The target is a transcriptional regulator from Natronolimnohabitans.

Target sequence: MGQLRTELYDSLSNHHRRRLLLELLTESPRTASISRVDDETERLEFHHVHLPKLDDYGFIEWHRSLCCIERGPRFDDARPILEQVAADTDRFSTCN

Starting nanobody, numbered sequentially along the chain: QVQLQESGGGLVQAGGSLRLSCAASGRTFSIEAMGWFRQAPGKEREFVAAIDWDDGTTYDADSVKGRFAISRDNAKNTVYLQMNSLKPEDTAVYYCAARVAEDDDGYEIYKLYWGQGTQVTVSS

Predicted complex (target, then binder):
Amino acid sequence: MGQLRTELYDSLSNHHRRRLLLELLTESPRTASISRVDDETERLEFHHVHLPKLDDYGFIEWHRSLCCIERGPRFDDARPILEQVAADTDRFSTCN
Amino acid sequence: QVQLQESGGGLVQAGGSLRLSCAASGRTFSIEAMGWFRQAPGKEREFVAAIDWDDGTTYDADSVKGRFAISRDNAKNTVYLQMNSLKPEDTAVYYCAARVAEDDDGYEIYKLYWGQGTQVTVSS
């Protein structure tokens, strides 16, 4: 229980990992890429740090060959928190 | 834009075999990899197999290892899934997937395309 919460907060502490997990709430499998492609450092970090971290935690399953991800075996454990984060993000993305 | 056309699904008895095909077509594109996912009733879509387009390296899910074989025909932009020793648990809609690379102003972008799926039903 505390391990899951710690791993999930770590996962959500980076905006790329957070966005990826939130997108998996509505669509799985998905392309494992950053929509912006003009920053090589971010692209390398995404593939060498972010995707491996989420895969190791079990929140995603990463298929490197297809460069895609699907909801991992522990995704449903994270889902209630992810849904709360999605609701808060939508509230803050509107004016004020 | 790439379209994927699956074929080869159907009803088969346990222990039987099926061969799925998926052809990619469309405007200018470069295939990086192709593969198969499946979605059984009441379950999430899951990975089955993939093949790297250039060197032909294959990857199989543990649940199908030794029974399914993925292969490709680069000239036809087509991937195949040979399914042997089929079990009722292999019953699912099988979806073709293709990772396609495009050059956008000196940057590589990758798109994942999906087929509409083909039903495989394995009766006991």

The structures here are computed rather than measured, so read every effect on binding as a prediction.

The first design makes A33G in CDR1, and the modelled interface improves, so it becomes the current lead. Ala33 rests against the target's Ser65, whereas Gly33 only grazes Ser65 and Leu66. Framework residue Phe37 also picks up a contact with target Glu70. Since deleting a methyl group helps, the likely reading is that the target needs room here.

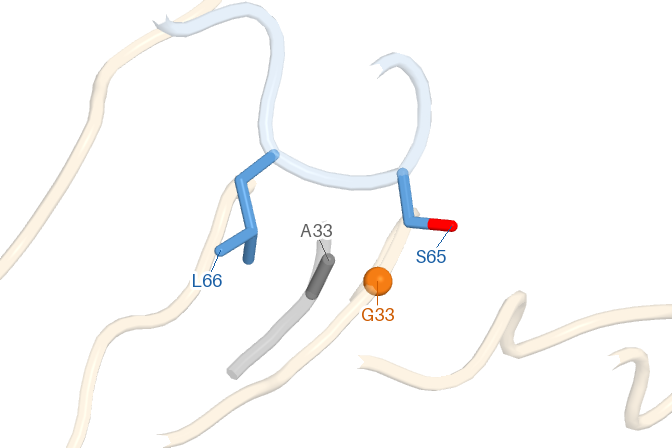
A33G beside target Ser65 and Leu66, with the old side chain in gray, the new one in orange and the target's residues in blue. The close-ups each come from a single predicted structure, whose polar contacts are dashed; the text follows the consensus of the predictions, so the two can differ.

D52G, in CDR2, is predicted to be harmful and is dropped. Asp52 hydrogen-bonds to target Ser65, which glycine hardly reaches, and the binder's Phe37 trades target Glu70 for His63. A carboxylate is a good partner for a serine hydroxyl, so losing that bond is the probable cost.

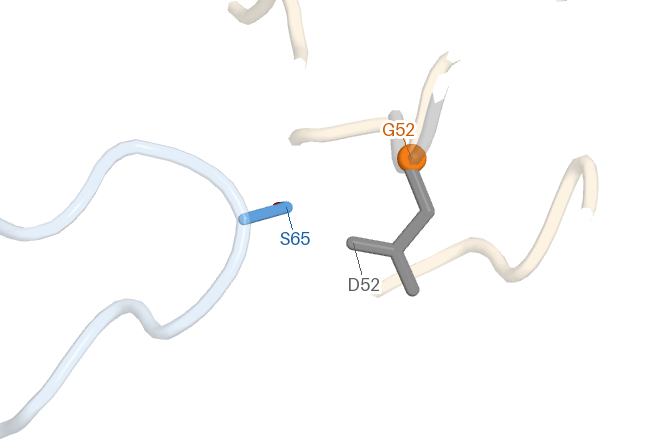
D52G next to target Ser65.

With K111R in CDR3, predicted binding is essentially unchanged. Neither lysine nor arginine holds a lasting contact with the target, so exchanging one positive side chain for another has little to act on. The current lead keeps Lys111.

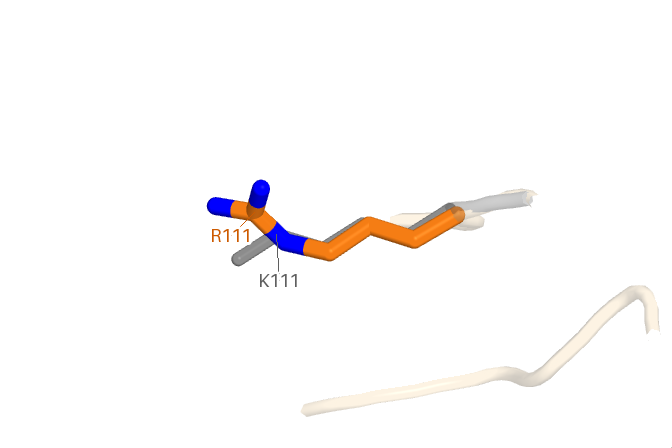
K111R, with no target residue near enough to draw.

The next design pairs G35V in CDR1 with L112S in CDR3, and the modelled interface deteriorates badly. In the current lead, Gly35 brushes target Leu66 and Leu112 packs against it, but the double mutant cannot be placed reliably on the target. Valine may crowd Leu66, serine may take away its hydrophobic partner, or both. The effects cannot be separated, and neither mutation is kept.

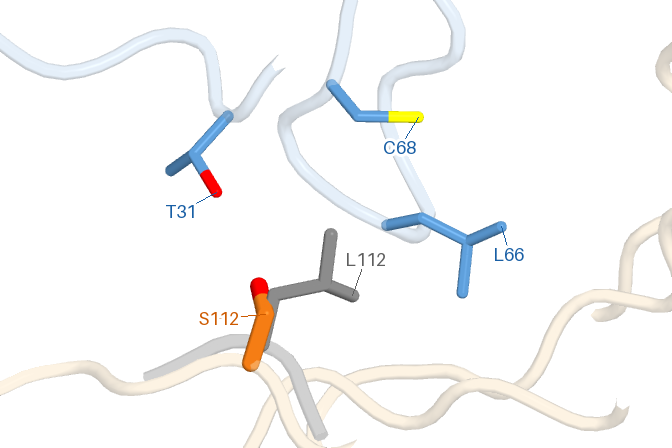
L112S laid onto the earlier design's pose, with target Thr31, Leu66 and Cys68.

R99I, in CDR3, is computed to be strongly unfavorable and is discarded. Arg99 lies against target Leu66 and Cys67, while the isoleucine variant has no dependable binding geometry from which to read contacts. Isoleucine is the smaller residue, but it branches right beside the backbone, perhaps putting bulk where a flexible arginine can bend away.

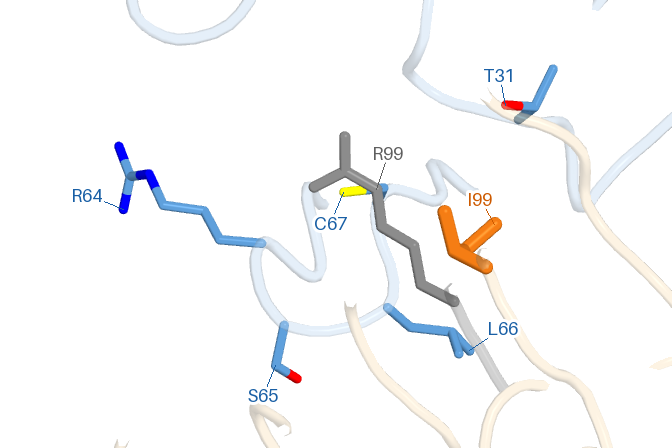
R99I with target Thr31 and Arg64 through Cys67.

Back in CDR1, G33Y makes the modelled interaction much weaker, so Gly33 stays. Glycine's light contact with target Ser65 and Leu66 gives way to a complex whose arrangement is uncertain. If alanine already takes up too much space, an aromatic ring would plausibly obstruct the approach altogether.

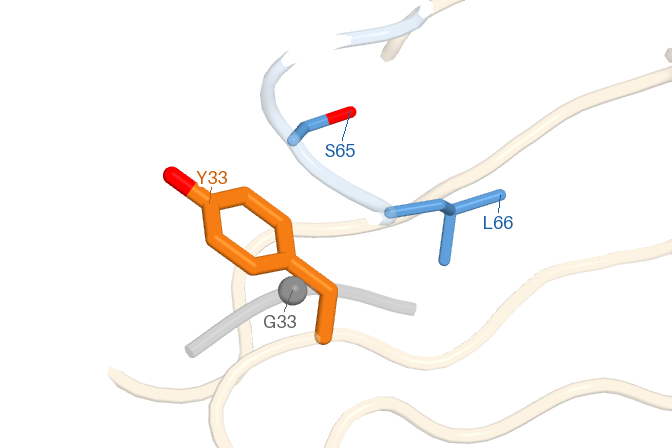
G33Y beside target Ser65 and Leu66.

D52Y is computed to be unfavorable. Tyrosine leans on target Ser65 without making the hydrogen bond that aspartate does. Contacts appear elsewhere: the binder's Phe37 and Leu112 meet target His63 and Cys68, respectively, and its Asp104 forms a salt bridge with target Arg36. They apparently do not compensate, and the mutation is left behind.

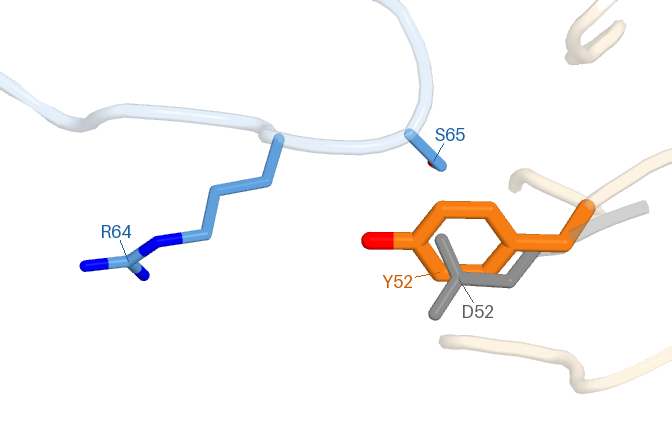
D52Y with target Arg64 and Ser65.

With D52E at the same position, the modelled interface deteriorates, and Asp52 remains. Glutamate keeps the negative charge but merely packs against target Ser65, as the binder's Arg99 now does too. The extra methylene probably carries the carboxylate out of hydrogen-bonding position, which suggests that charge alone is not enough.

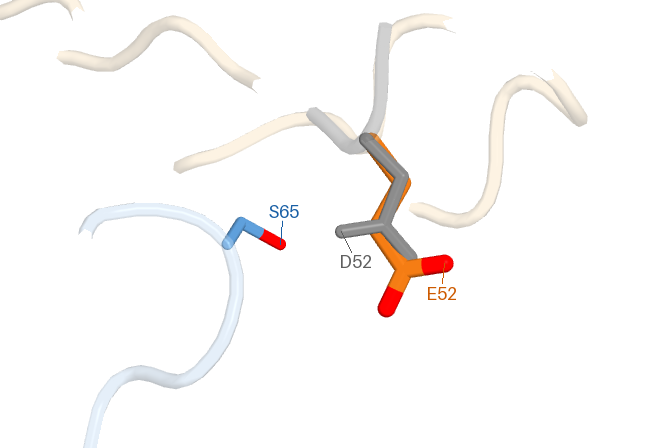
D52E next to target Ser65.

R99G makes the modelled interaction much stronger and joins A33G in the current lead. Arginine's packing against target Leu66 and Cys67 shrinks to glycine's faint contact with those residues and Ser65, but other parts of the binder gain. Glu32 meets target Ser65, Tyr110 meets target Cys67, and Gly33 forms a main-chain hydrogen bond with the backbone of Ser65.

My inference is that removing the side chain lets this stretch of the target settle closer to CDR1. That also fits R99I, since isoleucine shortens the side chain while adding bulk near the backbone.

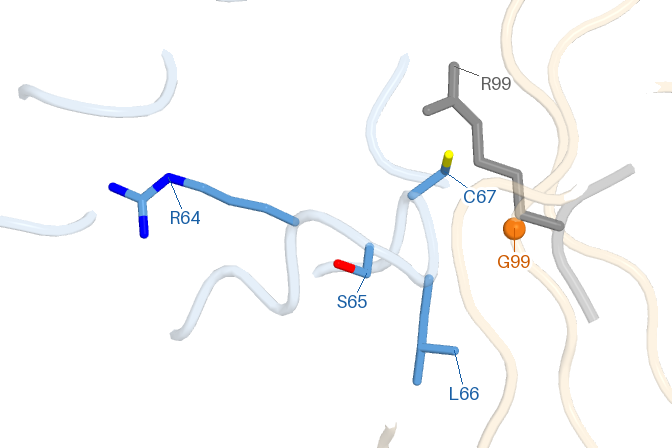
R99G with target Arg64, Ser65, Leu66 and Cys67.

G33A restores the original alanine on this background and is predicted to be very harmful. Ala33 presses against target Ser65 and Leu66, but the backbone hydrogen bond disappears, and the binder's Phe37 loses target Glu70. A single methyl group seems sufficient to hold the two backbones apart, so glycine is retained.

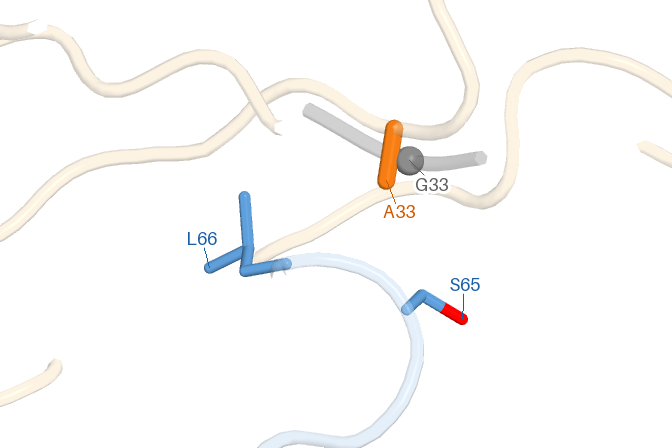
G33A beside target Ser65 and Leu66.

For G35Y in CDR1, the computed effect is highly unfavorable, and the current lead stands. Gly35 sits just within reach of target Leu66, and with tyrosine there is no trustworthy placement of the nanobody. Crowding is the likely cause. It would fit the earlier design containing G35V too, though it does not clear L112S.

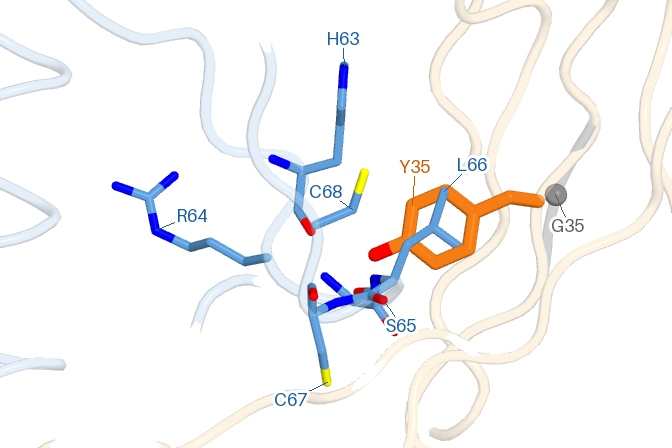
G35Y laid onto the earlier design's pose, with target His63 through Cys68.

D52N is predicted to be harmless, though it brings no gain and is not adopted. Asparagine has nearly the same shape as aspartate and preserves the hydrogen bond to target Ser65. Glycine, tyrosine and glutamate all lose that bond, so the position appears to need a polar group at this particular reach, charged or not.

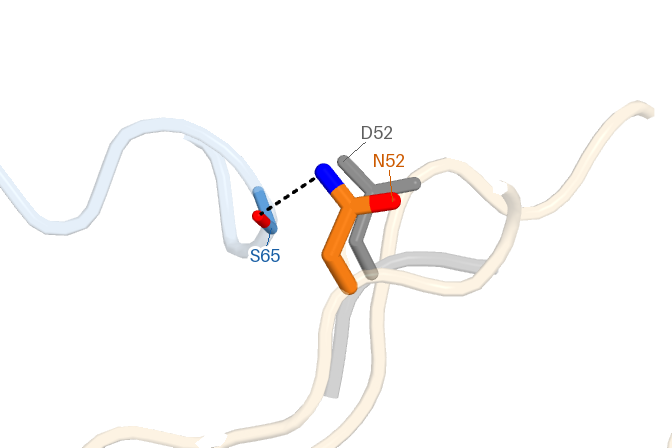
D52N next to target Ser65.

In CDR3, Y107Q leaves the modelled interaction about as strong as before. Tyrosine lies against Arg43 on a target helix, and glutamine hydrogen-bonds to the same residue. Arginine can partner either an aromatic ring or an amide oxygen, so this may be an even trade. Tyr107 stays.

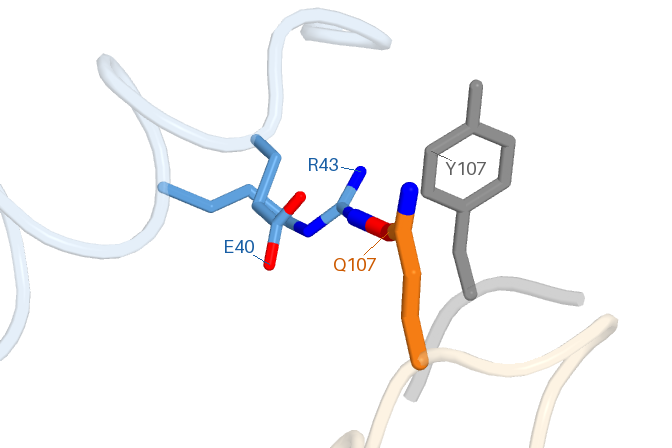
Y107Q with target Glu40 and Arg43.

D104E, also in CDR3, is computed to be neutral and is not carried forward. Asp104 forms a salt bridge with target Arg36 in the current lead, while the longer glutamate only skims that residue. The bridge seems to contribute little, as is common for charge pairs that compete with water.

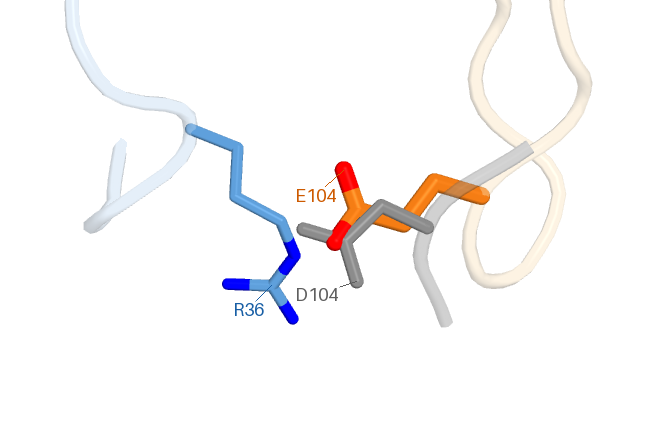
D104E near target Arg36.

D104P makes no appreciable difference to the modelled interface. Proline gives up the salt bridge to target Arg36 and has no consistent contact of its own. Tolerance of an uncharged, rigid residue supports the idea that the bridge is dispensable. The current lead is unchanged.

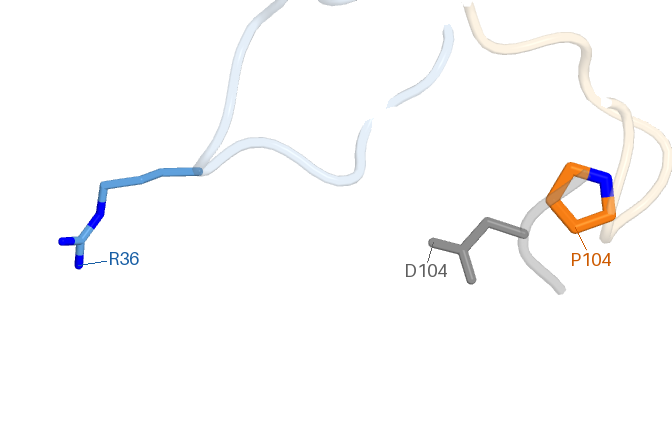
D104P near target Arg36.

Y110R and K111R, made together in CDR3, are predicted to be helpful, and both are kept. Arg110 packs against target Cys67 as tyrosine does. Lys111 has glancing contacts with target Thr31 and Cys67, and Arg111 retains only the latter. In the framework, Glu44 gains a hydrogen bond to the backbone of target Ser28.

The local contacts do not explain the gain. K111R alone is neutral, but that result comes from a background without R99G, so the credit has to go to the pair.

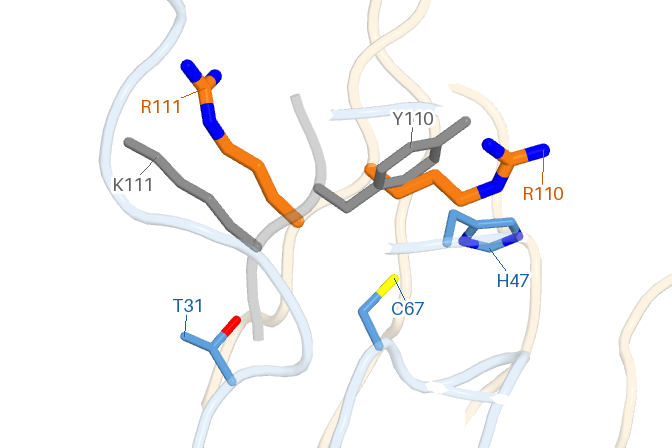
Y110R and K111R with target Thr31, His47 and Cys67.

The best design overall carries A33G, R99G, Y110R and K111R. Its interface is modelled with confidence and is computed to be far more favorable than that of the starting nanobody.

Final sequence: QVQLQESGGGLVQAGGSLRLSCAASGRTFSIEGMGWFRQAPGKEREFVAAIDWDDGTTYDADSVKGRFAISRDNAKNTVYLQMNSLKPEDTAVYYCAAGVAEDDDGYEIRRLYWGQGTQVTVSS

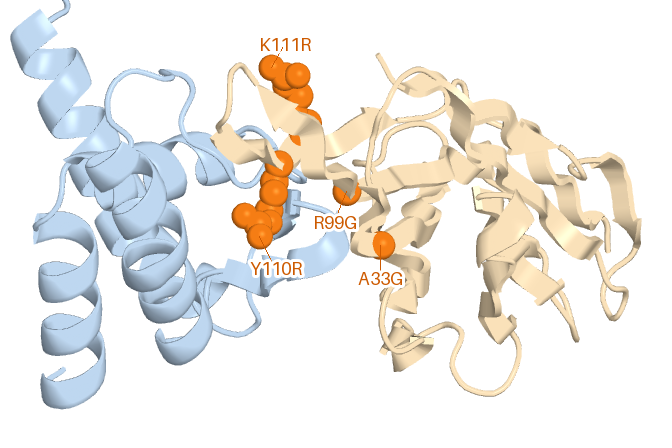
The whole final complex, with the target in pale blue, the binder in pale orange and the side chains that differ from the start as orange spheres.

The predictions favor a binder that leaves room for target Ser65, Leu66 and Cys67. That means glycine at binder positions 33, 35 and 99, with Gly33 bonding backbone to backbone with Ser65, and a short hydrogen-bonding side chain, aspartate or asparagine, at 52. They also favor arginines at 110 and 111 taken together, while 104 and 107 tolerate the substitutions tried.

Around that center, the best model relies on nonpolar and aromatic packing. The binder's Phe37 covers target Pro29, Leu66, Cys68 and Glu70, and its Leu112 meets target Thr31, Cys67 and Cys68. Its Phe47, Ala50 and Trp114 rest on target His63, Leu66 and Pro29, respectively, and its Glu44 adds a salt bridge to target Arg71. None of these is mutated alone, so the case for keeping them rests mainly on their contacts.

The predictions argue against even a methyl group at 33, a bulky residue at 35, arginine or especially isoleucine at 99, and replacements at 52 that give up the hydrogen bond to target Ser65, even when they add contacts elsewhere.